Nanobody design against Activating signal cointegrator

The target is Activating signal cointegrator, or possibly one domain of it: MTSERRPEVHDLKSDPIPFEDAWSGSKKAEVRVNDRNFQVRDWLFVREFREGRVQDREFMARITHIQSGYGLPENLVVLSFQIHEWYVEGQCVTDEQAPVADAYALDIGP

The starting nanobody, numbered sequentially along its chain, is: QVQLQESGGGLEQPGGSLRLSCATSGVTGRINAMGWYRQAPGKQRELVATFYDSGDTEYADFVEGRFTISRDNAKNTVYLQMNGLRPEDTAVYYCHARLISYDGEYPWQYWGQGTQVTVSS

Folding the sequences together gives this model.
Amino acid sequence: MTSERRPEVHDLKSDPIPFEDAWSGSKKAEVRVNDRNFQVRDWLFVREFREGRVQDREFMARITHIQSGYGLPENLVVLSFQIHEWYVEGQCVTDEQAPVADAYALDIGP
Amino acid sequence: QVQLQESGGGLEQPGGSLRLSCATSGVTGRINAMGWYRQAPGKQRELVATFYDSGDTEYADFVEGRFTISRDNAKNTVYLQMNGLRPEDTAVYYCHARLISYDGEYPWQYWGQGTQVTVSS
């Protein structure tokens, strides 16, 4: 059946080191408490978070796979993701810090 | 095209209050989150408060209960009630909206032009 729910956006905060590793492409998975009904094709909006403050970098990633079991605690999942957009001060940025085909935001509404 | 229109900024005394408003127009998708960021000269833009489509709210720690974010019944306008203003709150305040296409396949963000809040001692 194809009457599944629409993809959702989940907000996450990440400490600076794992954030940088994800931003640069070294880290492609998040370990999280499954407290939000994560589904494949949902989005992760991840903000860099340091000392109680959201920083100026964020990324938007698509969940591509969800792993449970294999010795993980019952409430944890591993979320595999692929970053689609990188932001600095809310603006989509170039490939020097992220893969990007164009510096302009993609407009899908008329 | 999506537009965000801020209003309500201005000059206040320490301990005073301001109410910021942000109205959206031209939306062709689902608004997933709306909120406020601020940027003081020479500093990075920082989150102040967000109102999520779930009804949940989030505040930066520095708000310390002084600001309240709310949304109108039409869900296209958010407000930031700012009480107990301090000189450190002086900044340009930017409205932010996060949208997702109706099919959930494309997220994007929009920013307002900003409204100046100045708290002078």

All structures and binding effects described here are predicted by computation, and none has been measured in a laboratory.

Trial 1. The double edit Y102F/G104P in CDR3 is predicted to be deleterious relative to the starting design, which remains the baseline. Binder Tyr102 and Gly104 make backbone hydrogen bonds to target Arg6 and Trp43, respectively. Phe102 instead packs against target Pro7 and Trp43, Pro104 makes no lasting contact, and binder Glu105 loses its salt bridges to target Arg41 and Arg62. Proline lacks an amide hydrogen and restricts the backbone, so it may distort the loop, although its effect is not isolated.

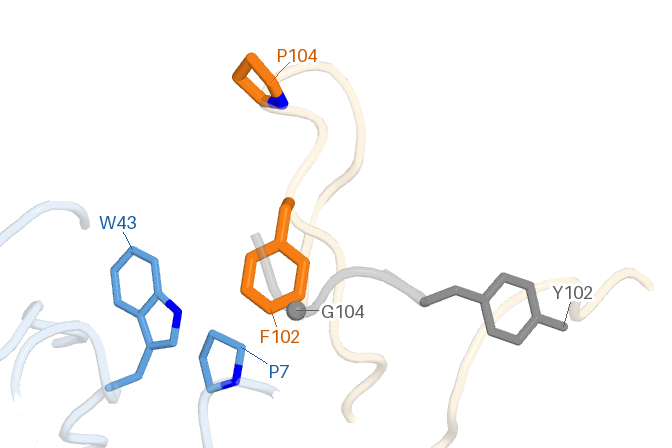
Y102F/G104P near target Pro7 and Trp43, with the old binder laid onto the new pose and old side chains in gray, new ones in orange and target residues in blue. Here and below, any dashes link polar atoms that lie close in one sampled model; the text follows the consensus of the predictions, so the two can differ.

Trial 2. Y106D is predicted to be neutral, and the baseline stays. Neither tyrosine nor aspartate at this CDR3 position holds a contact with the target, which probably explains the tolerance.

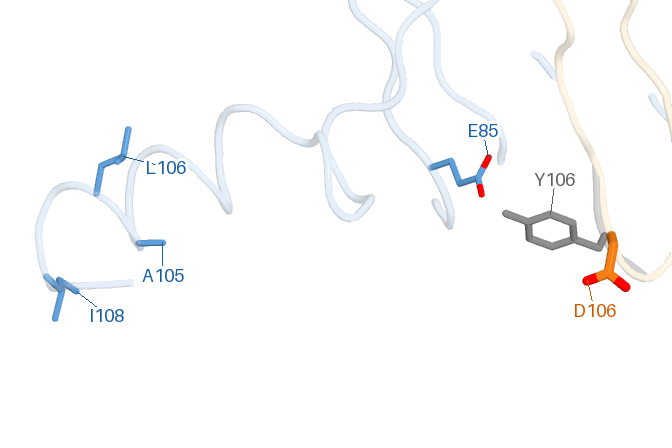
Y106D with target Glu85, Ala105, Leu106 and Ile108.

Trial 3. N32L/Y52E is strongly disfavored by the calculation and is dropped. In the baseline, CDR1 Asn32 rests against target Val9, while CDR2 Tyr52 packs on target Asp11 and hydrogen-bonds to target Arg47. The variant cannot be placed reliably. A glutamate beside target Asp11 might be repelled, but that remains conjecture.

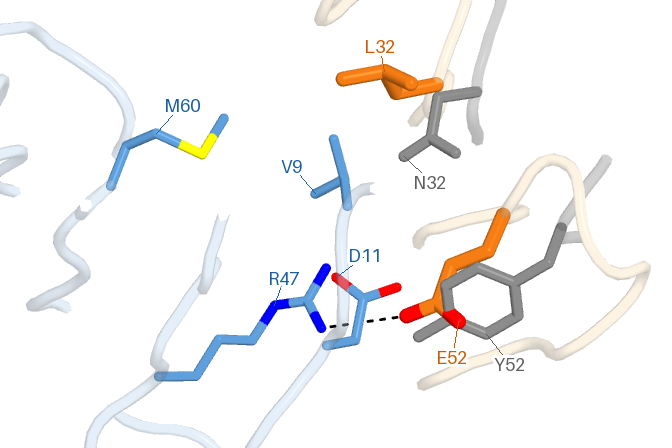
N32L/Y52E with target Val9, Asp11, Arg47 and Met60.

Trial 4. I100D/Y110F, both in CDR3, ranks lower than the baseline and is set aside. Binder Ile100 only grazes target Pro7, Val9 and Trp43, and binder Tyr110 has no persistent contact. The variant's binding mode is uncertain, though a charge would plausibly be costly to bury among those nonpolar side chains.

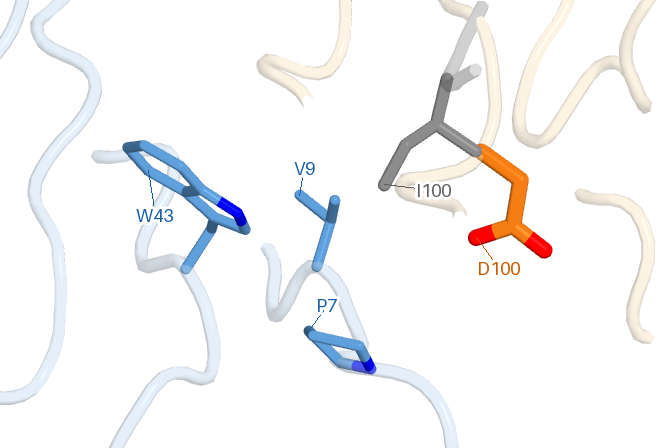
The I100D edit with target Pro7, Val9 and Trp43.

Trial 5. Y106R leaves predicted affinity about the same and is not adopted. Arginine, like the tyrosine it replaces, does not engage the target. Since either charge is tolerated, this side chain appears to contribute little.

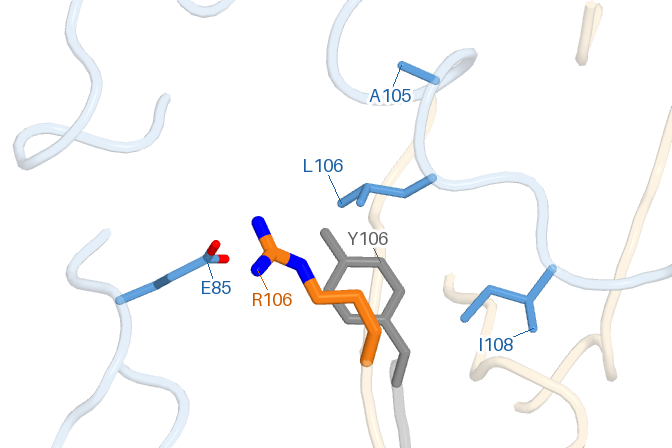
Y106R with target Glu85, Ala105, Leu106 and Ile108.

Trial 6. E58D/Y106G is expected to reduce affinity, so the baseline stands. Binder Glu58 in CDR2 forms salt bridges with target Lys13 and Arg47, which the shorter aspartate does not maintain. Gly106 gains a backbone hydrogen bond to target Trp43, but binder Glu105 loses its salt bridges. Either the shorter reach or a more flexible CDR3 could be responsible.

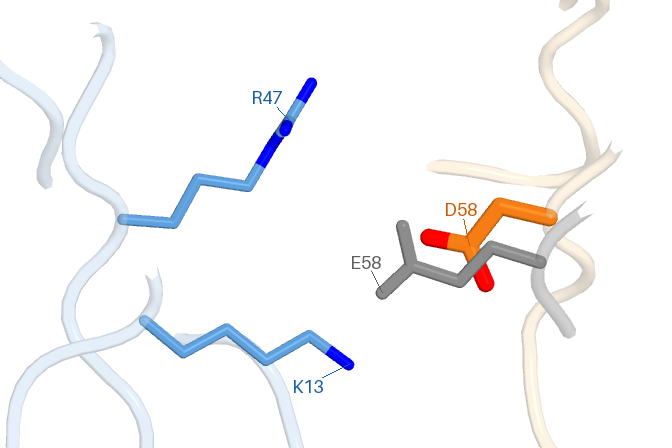
The E58D edit with target Lys13 and Arg47.

Trial 7. P107Y is predicted to be beneficial and becomes the baseline. Pro107 in CDR3 lies against target Trp43 and Met60. Tyrosine keeps these contacts and extends to target Glu85, where it both packs and hydrogen-bonds. A large ring with a polar tip seems suited to this nonpolar patch with an acidic edge. The gain comes even though binder Glu58 loses its salt bridge to target Arg47.

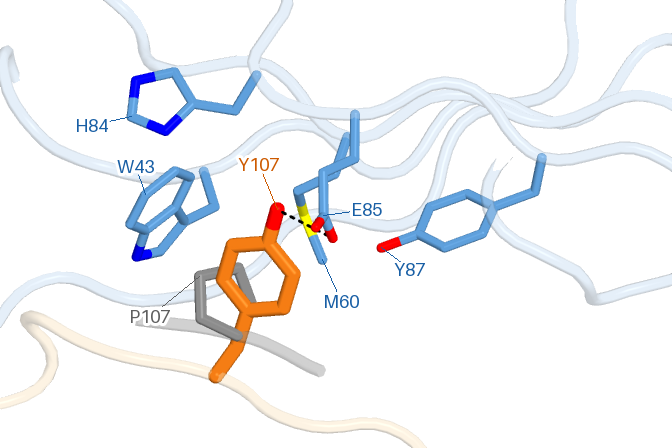
P107Y with target Trp43, Met60, His84, Glu85 and Tyr87.

Trial 8. The calculation disfavors Y52L, and the binder keeps Tyr52. Leucine packs against target Asp11 just as tyrosine does, so the contacts do not explain the decline.

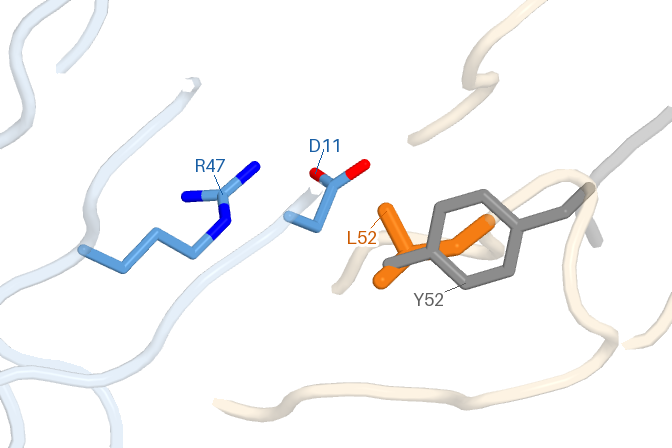
Y52L with target Asp11 and Arg47.

Trial 9. Y52T also ranks lower and is discarded. The small threonine hardly reaches target Asp11, against which tyrosine packs. Together with the leucine result, this suggests that the position benefits from tyrosine's long, flat shape.

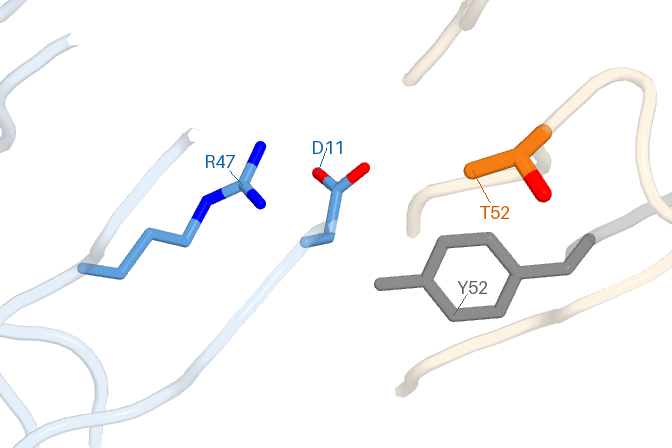
Y52T with target Asp11 and Arg47.

Trial 10. N32F/I100L is expected to enhance affinity and is carried forward. Where binder Asn32 touches only target Val9, phenylalanine also reaches target Phe45 and Met60. Binder Leu100 settles against target Glu8 and Val9, replacing isoleucine's glancing contact. Fuller coverage of this largely nonpolar surface is a likely reason, though neither edit can be credited alone.

The nanobody also shifts. Its framework residues Tyr37 and Leu47 engage the target loop at Glu89 and Gly90, while its Gln44 and Glu46 release target Asp56 and Arg53.

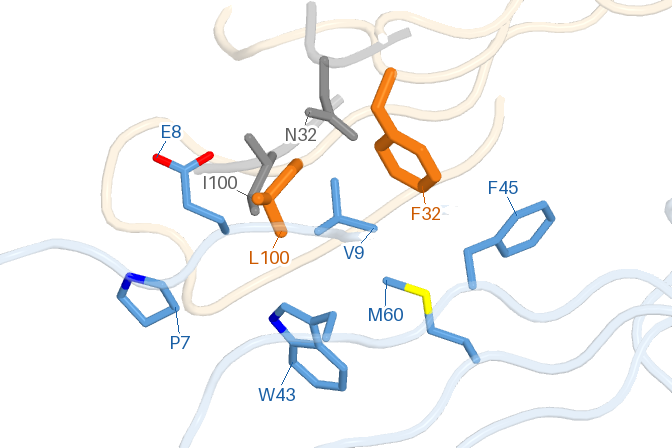
N32F/I100L with target Pro7, Glu8, Val9, Trp43, Phe45 and Met60.

Trial 11. G104A/Y107V ranks far below the baseline and is not kept. Binder Ala104 preserves glycine's backbone hydrogen bond to target Trp43 and adds packing on target Pro7. Binder Val107 still touches target Trp43 and Met60 but falls short of Glu85. Losing that reach fits the earlier advantage of tyrosine over proline, although the added methyl group at 104 may also matter.

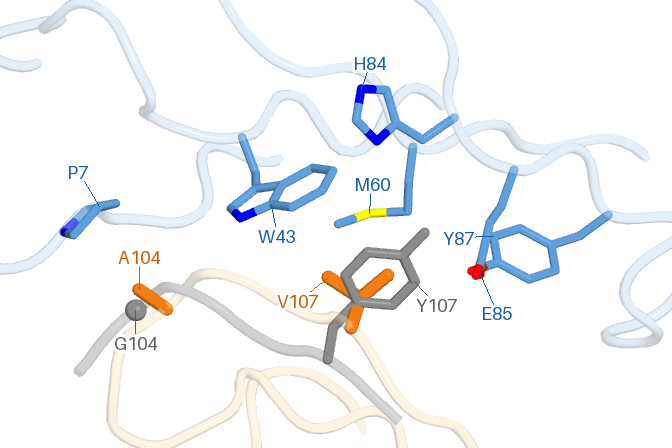
G104A/Y107V with target Pro7, Trp43, Met60, His84, Glu85 and Tyr87.

Trial 12. Y102F/Y107E is predicted to be strongly deleterious, leaving the baseline in place. Binder Tyr102 only brushes target Arg6 in the baseline, whereas Tyr107 covers target Trp43, Met60 and Glu85. No dependable pose emerges for the variant. Glutamate at 107 would remove the ring and bring a negative charge near target Glu85, a plausible but unconfirmed cause.

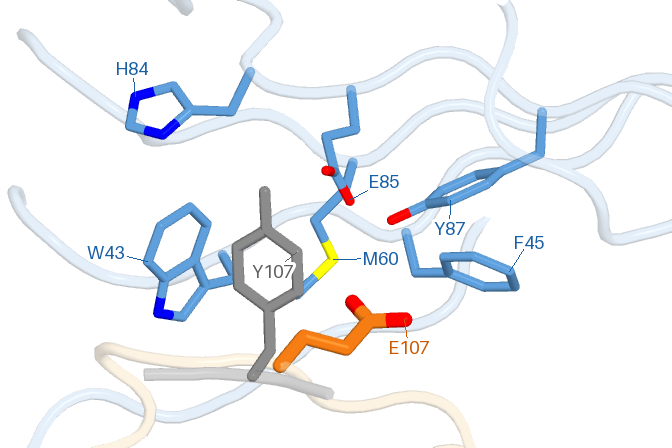
The Y107E edit, with the variant laid onto the earlier design's pose, near target Trp43, Met60 and Glu85.

Trial 13. F32L/E105Y is expected to reduce affinity sharply and is dropped. Binder Phe32 spans target Val9, Phe45 and Met60, and binder Glu105 pairs with target Arg41 and Arg62. The variant's position is unresolved, so its contacts are unknown. Leucine offers less surface than phenylalanine and tyrosine lacks glutamate's charge, so either edit could contribute.

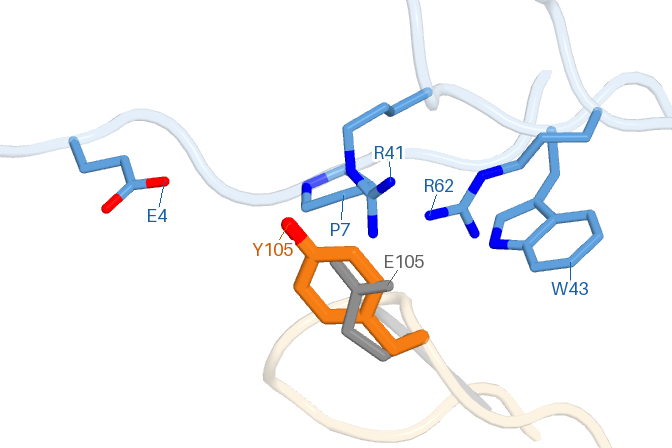
The E105Y edit, with the variant laid onto the earlier design's pose, near target Arg41, Trp43 and Arg62.

Trial 14. Y52H/G104L ranks much lower, and the baseline is retained. Binder His52 keeps tyrosine's packing on target Asp11, Phe45 and Arg47 and adds hydrogen bonds to Asp11 and Arg47. Binder Leu104 keeps the backbone bond to target Trp43, adds one to Arg62 and packs on Pro7 and Glu8. Although binder Asp61 loses its packing on target Arg53, the contacts do not account for so large a decline. Added contacts need not mean better predicted binding.

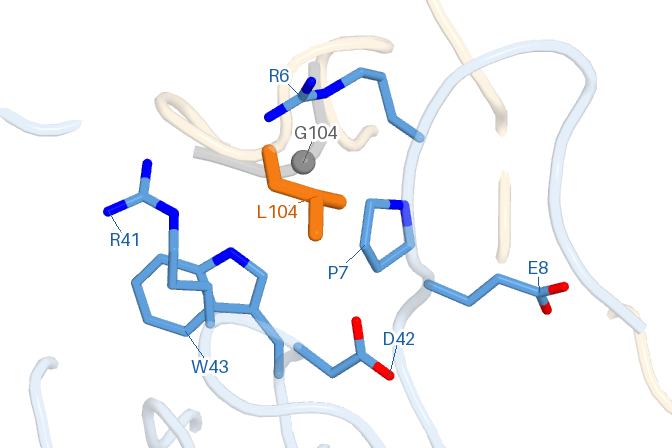
The G104L edit, with the old binder laid onto the new pose, near target Pro7, Glu8 and Trp43.

Trial 15. The calculation strongly disfavors F32Y/D56E, which is set aside. Binder Tyr32 retains contact with target Val9 but loses Phe45 and Met60, perhaps because its hydroxyl suits that nonpolar patch poorly. In CDR2, binder Asp56 forms a salt bridge with target Arg47 while lying near the like-charged target Asp11, and its glutamate replacement holds no contact. The nanobody shifts, and its Tyr37 and Leu47 let go of the target loop at Glu89 and Gly90.

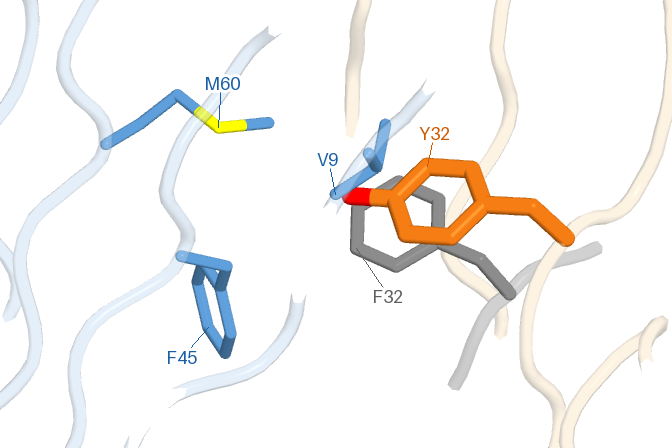
The F32Y edit with target Val9, Phe45 and Met60.

Trial 16. Y52Q/R98L is predicted to be highly deleterious and is not adopted. Binder Tyr52 packs on target Asp11, Phe45 and Arg47. Arg98 in CDR3 lies against target Phe45 and Tyr87 and forms a salt bridge with the target's Glu58. The variant has no reliable modelled complex, but replacing both residues may uncover target Phe45, and leucine cannot supply the charge pair.

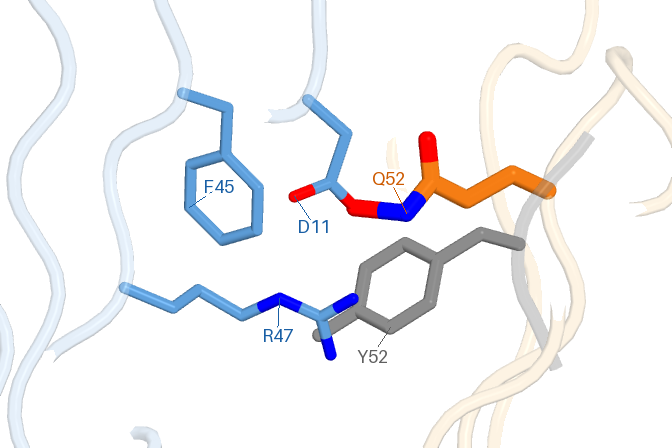
The Y52Q edit with target Asp11, Phe45 and Arg47.

Trial 17. A33V/E58I is favored by the calculation and becomes the baseline. In CDR1, Val33 reaches target Phe45, where alanine makes no lasting contact. Binder Glu58, which in the preceding baseline pairs with both target Lys13 and Arg47, gives way to an isoleucine that loses these salt bridges but keeps the packing on target Phe49 and Val54. Binder Thr50 now packs on and hydrogen-bonds to target Arg47, while binder Asp56 loses its salt bridge there. Nonpolar packing may outweigh the lost charge pairs, although the two edits are not separated.

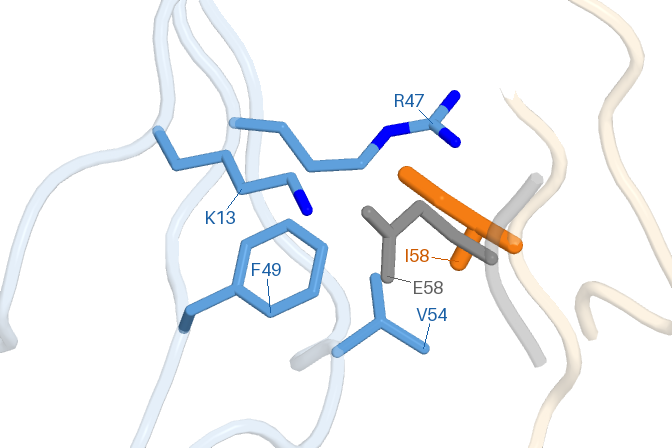
The E58I edit with target Lys13, Arg47, Phe49 and Val54.

The best design carries N32F/A33V/E58I/I100L/P107Y, ranks far above the start and has a confidently predicted interface: QVQLQESGGGLEQPGGSLRLSCATSGVTGRIFVMGWYRQAPGKQRELVATFYDSGDTIYADFVEGRFTISRDNAKNTVYLQMNGLRPEDTAVYYCHARLLSYDGEYYWQYWGQGTQVTVSS

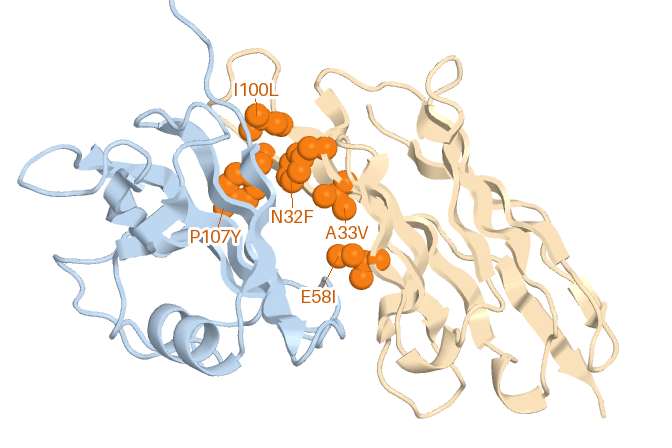
The whole final complex, with the target in pale blue, the binder in pale orange and side chains that differ from the start as orange spheres.

For this target, the predictions favor covering the nonpolar strand surface formed by Val9, Trp43, Phe45 and Met60. The binder does this with Phe32, Val33, Leu100 and Tyr107, the last of which also hydrogen-bonds to target Glu85 and is the only beneficial edit tested alone. Binder Ile58 covers target Phe49 and Val54, so a charge is not required there. Tyrosine is preferred at binder position 52, against target Asp11 and Phe45.

Around this core, the favored design keeps binder Glu105 paired with target Arg41 and Arg62, binder Arg98 with target Glu58, and binder Asp61 with target Arg53. It also keeps backbone hydrogen bonds from binder Tyr102 and Gly104 to target Arg6 and Trp43, and framework contact with target Glu89 and Gly90. Binder position 106 tolerates either charge.

The predictions argue against shrinking binder Tyr52. More tentatively, since the evidence comes from paired edits, they disfavor replacing Gly104, putting leucine or tyrosine at 32, placing an acid at 100 or 107, shortening Tyr107, and removing the charges at 98 and 105.